The target is a PX domain-containing protein from Euteleostomi, and the starting design is a 64-residue minibinder with two helices.

Target: LQEFITVRVQDPRLQNEGSWSSYVDFKIFLHTNSKAFTAKTSCVRRRYSEFVWLKKKLQKNVGLVQVPELPPKSFFSSFNSEDFLEKRRKGLQSFLDRVLNMTVCLSDSQLHLFLQTQLPIGHIQDCVQGLTPYTVTDAILTYASSNRGWAQEEGGGLQDPGSVPPPYESVGR

Starting design: MVSLEELQELRARMIGAFAVLEDMMDKSKDKDEGDAIDEIWEPLLDSFVQLEKMIKRKKEEEAQ

The binder's second helix makes most of the contacts, running from the target's K73 and R88, across its F75 and F84, to its L14 and E17. The first helix touches the target loop holding S74, F75 and F79. All structures and binding outcomes here are computed, with none measured in an assay.

Problem: I can only afford variants predicted to improve binding. Does F to Y at position 48 with K to L at 53 qualify?

Solution: It doesn't; predicted binding goes down. Both positions lie on the second helix. The tyrosine keeps target F75 and S81 but loses N80, while leucine, like lysine, meets target L14 and E17. The added hydroxyl may fit poorly, though neither mutation is tested alone.

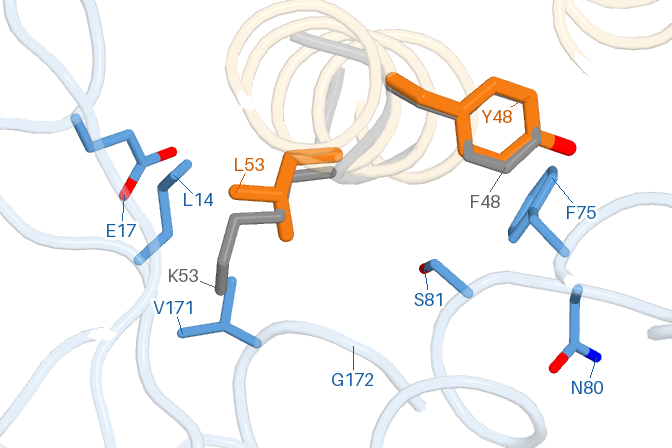
Positions 48 and 53 near target L14, E17, F75, N80 and S81, with old side chains gray, new ones orange and target residues blue. The close-ups each come from a single predicted structure, whose polar contacts are dashed; only those that persist from model to model count as bonds in the text.

Problem: How would you characterise the predicted effect of F to W at position 18 with F to S at 48?

Solution: Greatly impaired binding. On the first helix, tryptophan keeps target F75 and adds F79. Serine gives up target F75, N80 and S81 and only grazes F79, so the missing ring is the likelier cause.

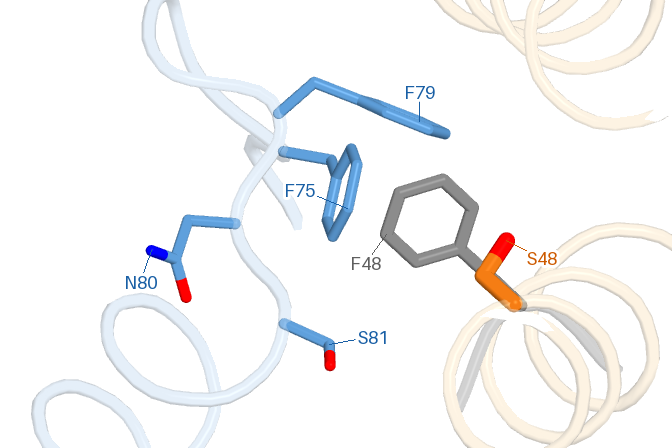
F to S at position 48, with target F75, F79, N80 and S81.

Problem: Before I order L to R at position 45 with K to E at 53, is the pair expected to hurt binding?

Solution: Yes, predicted binding suffers badly, and no reliable pose emerges. Binder L45 rests against target F84, so arginine may bring charge into a greasy patch. Glutamate at 53 could also repel target E17.

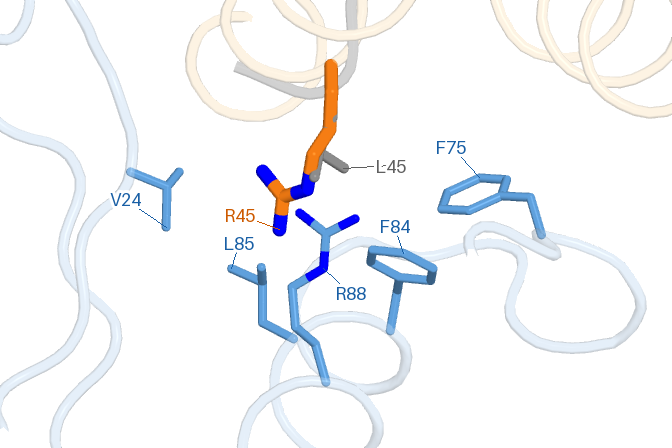
L to R at position 45, overlaid on the earlier pose, with target F75, F84 and R88.

Problem: Is E to D at position 22 with E to A at 52 predicted to bind better or worse than the running best?

Solution: Far worse in the model, which cannot place the binder with confidence. Binder E22 touches target S74, and aspartate has less reach. Alanine cannot reproduce binder E52's hydrogen bonds to the side chain and backbone of target S81, plausibly the greater loss.

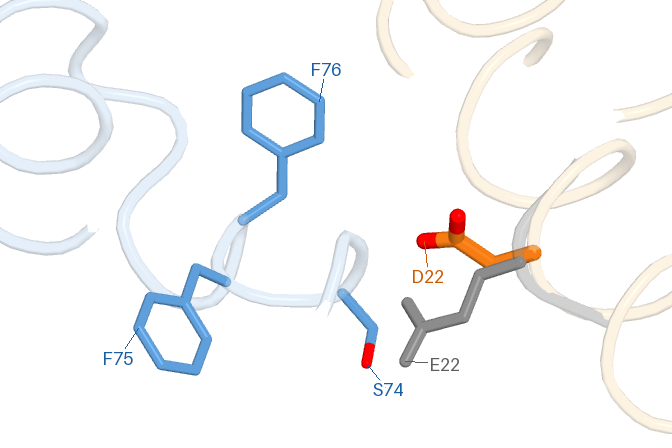
E to D at position 22, with target S74, F75 and F76.

Problem: Does E to D at position 42 with F to M at 48 lose predicted affinity?

Solution: Yes, much predicted affinity is lost, and the pose becomes uncertain. Binder E42 forms salt bridges with target K73 and R88, which the shorter aspartate may struggle to span. Methionine also removes the flat ring lying against target F75.

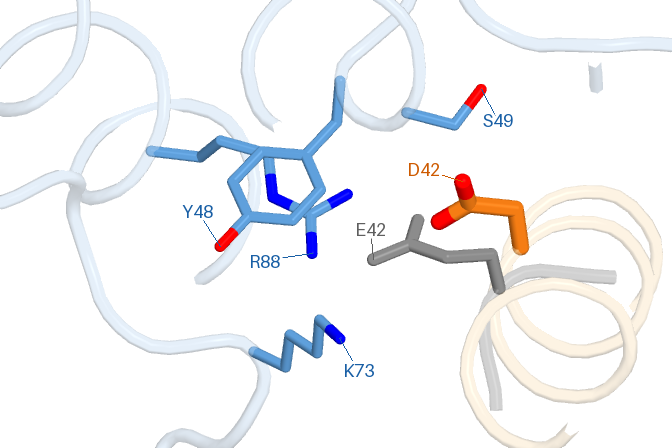
E to D at position 42, with target Y48, K73 and R88.

Problem: Does F to M at position 18 with V to I at 49 qualify as a predicted improvement?

Solution: No, computed binding falls sharply. Methionine still touches target F75. Isoleucine keeps target S81 but trades valine's L14 and V24 for L85, suggesting that even one extra carbon may upset the fit.

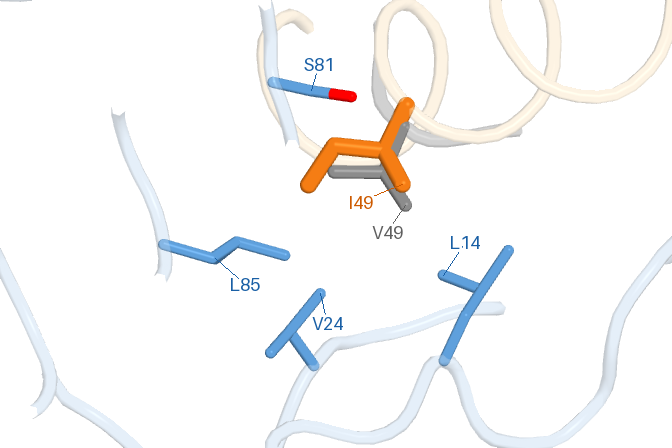
V to I at position 49, with target L14, V24, S81 and L85.

Problem: What is the predicted outcome of A to E at position 36 with E to K at 60?

Solution: Essentially unchanged binding. Neither second-helix position holds a lasting target contact before or after, which probably explains why the charge changes are tolerated. The running best stays.

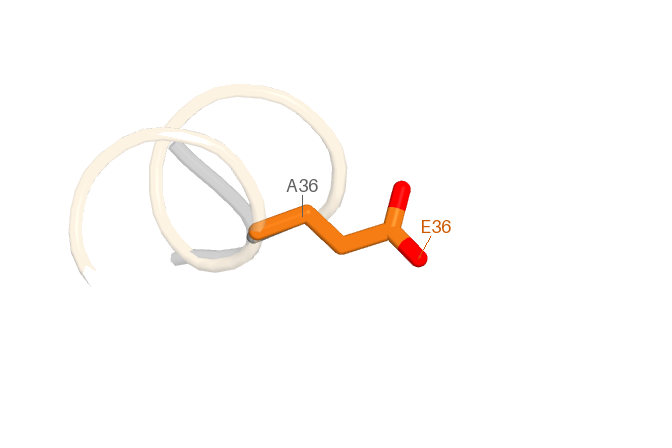
A to E at position 36, with no target residue near enough to draw.

Problem: Is W to Y at position 41 with E to T at 42 expected to hurt binding?

Solution: Yes, severely, and the model finds no dependable pose. Binder W41 covers target K73, F75 and F84, and tyrosine offers less surface. Threonine cannot make glutamate's salt bridges. Either loss could be responsible.

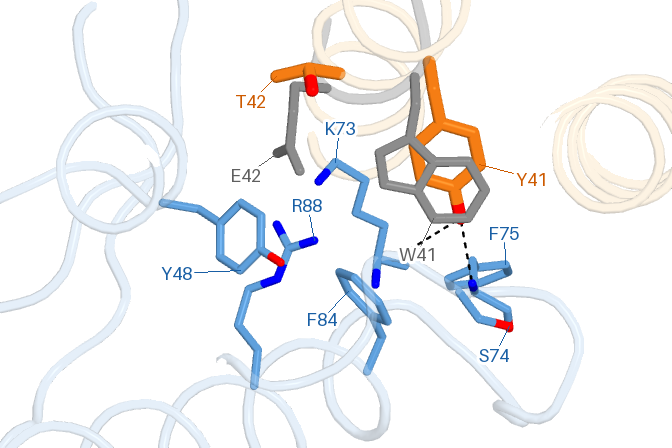
The mutations at positions 41 and 42, with target K73, F75, F84 and R88.

Problem: Would Q to E at position 8 with D to H at 38 bind better or worse in the model?

Solution: Much worse, as modelled. Position 8, on the first helix, stays clear of the target. Histidine touches target K73 without aspartate's salt bridge, and that lysine now pairs with binder D35 instead of E42. The bulky ring may disturb the arrangement around K73.

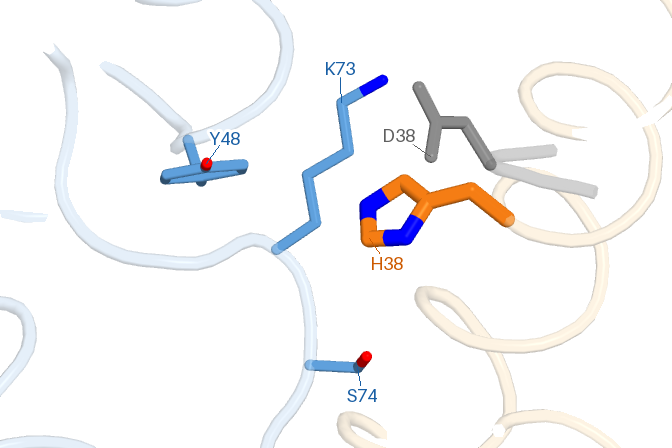
D to H at position 38, with target Y48, K73 and S74.

Problem: Does Q to D at position 50 with E to V at 52 cost predicted affinity?

Solution: Yes, a great deal, leaving no trustworthy pose. Binder Q50 lies against target L14 and hydrogen-bonds to the G18 backbone, where aspartate may be too short. Valine has no polar group to offer target S81.

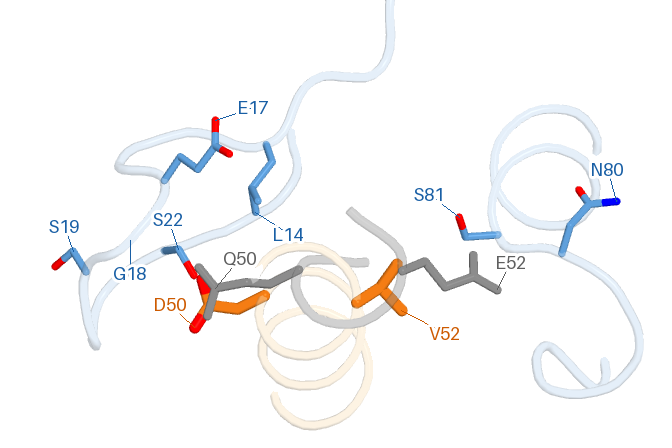
The mutations at positions 50 and 52, with target L14, G18, N80 and S81.

Problem: On a budget for predicted gains only, does F to L at position 18 with E to G at 42 make the cut?

Solution: It doesn't; modelled binding drops steeply, and the binder's placement is unresolved. Leucine removes an aromatic partner of target F75. Glycine erases the bridges to target K73 and R88 and may loosen the helix.

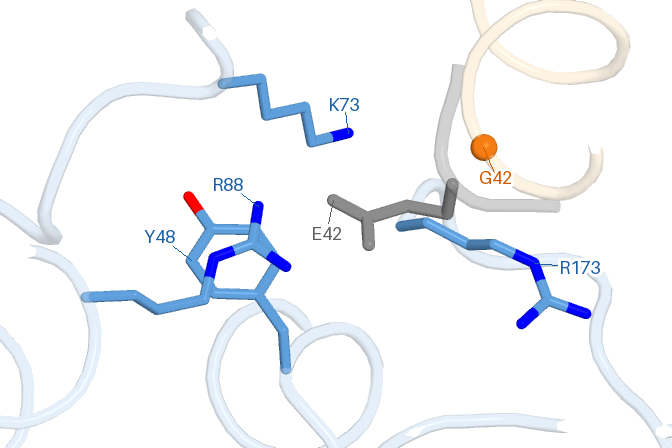
E to G at position 42, with target Y48, K73 and R88.

Problem: How does the model rate F to W at position 48 with V to R at 49?

Solution: Predicted binding is heavily impaired, with no convincing pose. Tryptophan may crowd the site beside target F75 and S81, while arginine puts a long, charged chain where valine nestles against target L14 and V24.

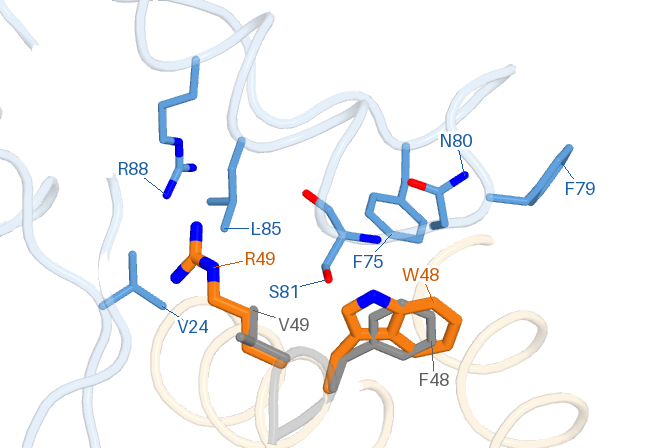
The mutations at positions 48 and 49, overlaid on the earlier pose, with target V24, F75, S81 and L85.

Problem: Before I order E to Q at position 42 with E to M at 52, is binding predicted to suffer?

Solution: Yes, greatly, and the modelled arrangement is unreliable. Glutamine keeps glutamate's length but lacks its charge for target K73 and R88. Methionine is a poor hydrogen-bond partner for target S81. Their shares of the loss cannot be separated.

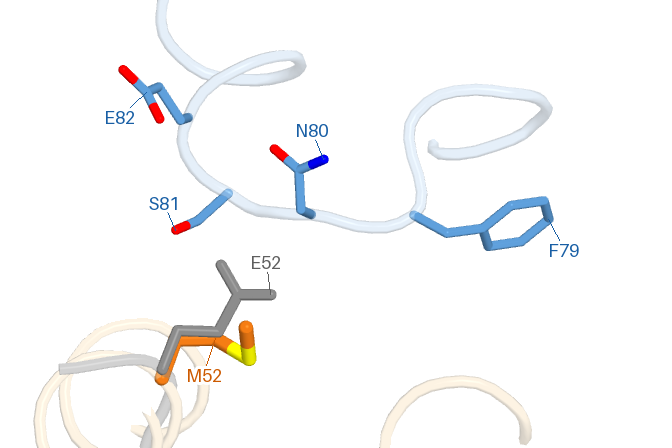
E to M at position 52, overlaid on the earlier pose, with target N80, S81 and E82.

Problem: Is D to S at position 38 with P to R at 43 expected to bind better or worse?

Solution: Better; predicted binding improves, and both mutations enter the running best. Serine replaces the salt bridge to target K73 with hydrogen bonding, including a backbone bond. Binder W41 gains target S74, although binder D46 loses its bridge to target R47 and binder Q50 its bond to target G18. Position 43 has no regular target contact, but removing proline may steady the second helix, so the credit is uncertain.

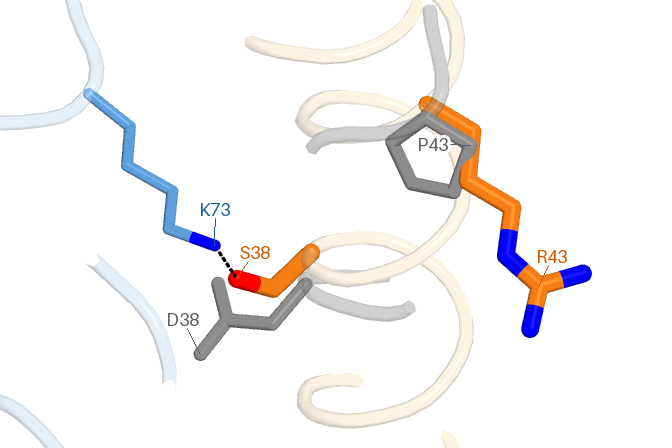
The mutations at positions 38 and 43, with target K73.

Problem: Does I to M at position 40 with K to I at 53 lose predicted affinity?

Solution: No, it gains predicted affinity and becomes the running best. Position 40 stays off the interface. Isoleucine keeps lysine's contacts with target L14 and E17, and binder Q50 regains its bond to target G18. Isoleucine may suit L14, but leucine made the same contacts in a weaker pair, so the contacts leave the gain partly unexplained.

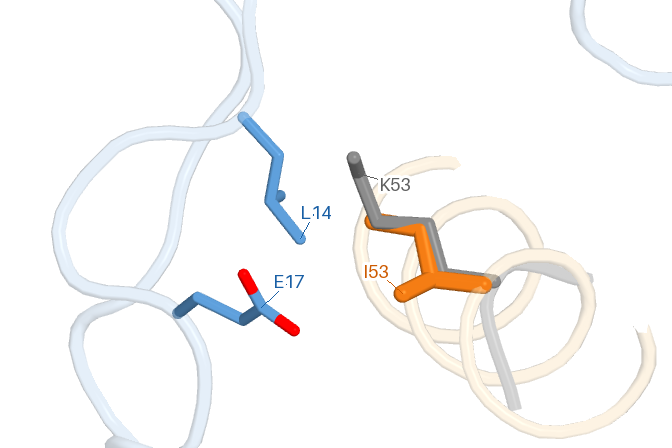
K to I at position 53, with target L14 and E17.

Problem: Does K to P at position 29 with I to A at 37 qualify as a predicted gain?

Solution: It doesn't; computed binding is about flat, so neither is kept. Position 29, in the connecting loop, and position 37, on the second helix, make no persistent target contact in either form. Binder E42 merely shifts its packing from target K73 to Y48.

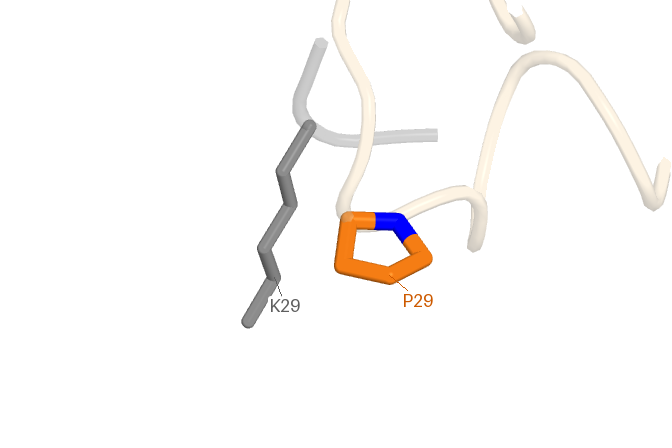
K to P at position 29, with no target residue close enough to show.

The overall best carries S38, M40, R43 and I53. It is predicted to bind far better than the start, with a confidently modelled interface.

Final design: MVSLEELQELRARMIGAFAVLEDMMDKSKDKDEGDAISEMWERLLDSFVQLEIMIKRKKEEEAQ

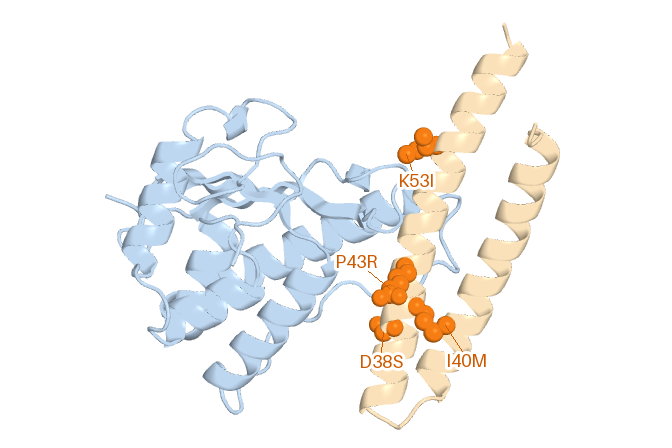
The final complex, with the target pale blue, the binder pale orange and side chains that differ from the start as orange spheres.

Because every round pairs mutations, the preferences of single positions are inferences. The predictions favor a hydrophobic centre on the binder: F18, W41 and F48 around target F75, L45 against target F84, and a compact V49 beside target L14 and V24. Around it they favor binder E42 for target K73 and R88, binder E52 for target S81, and binder Q50 for the target G18 backbone. They also favor a small, polar serine at 38 paired with arginine replacing proline at 43, and isoleucine at 53 paired with methionine at 40.

The mutations to avoid, on these predictions, are those that resize the central side chains, put charge at 45 or 49, add bulk at 38, or replace the glutamates at 42 and 52. Positions 29, 36, 37 and 60 appear more forgiving.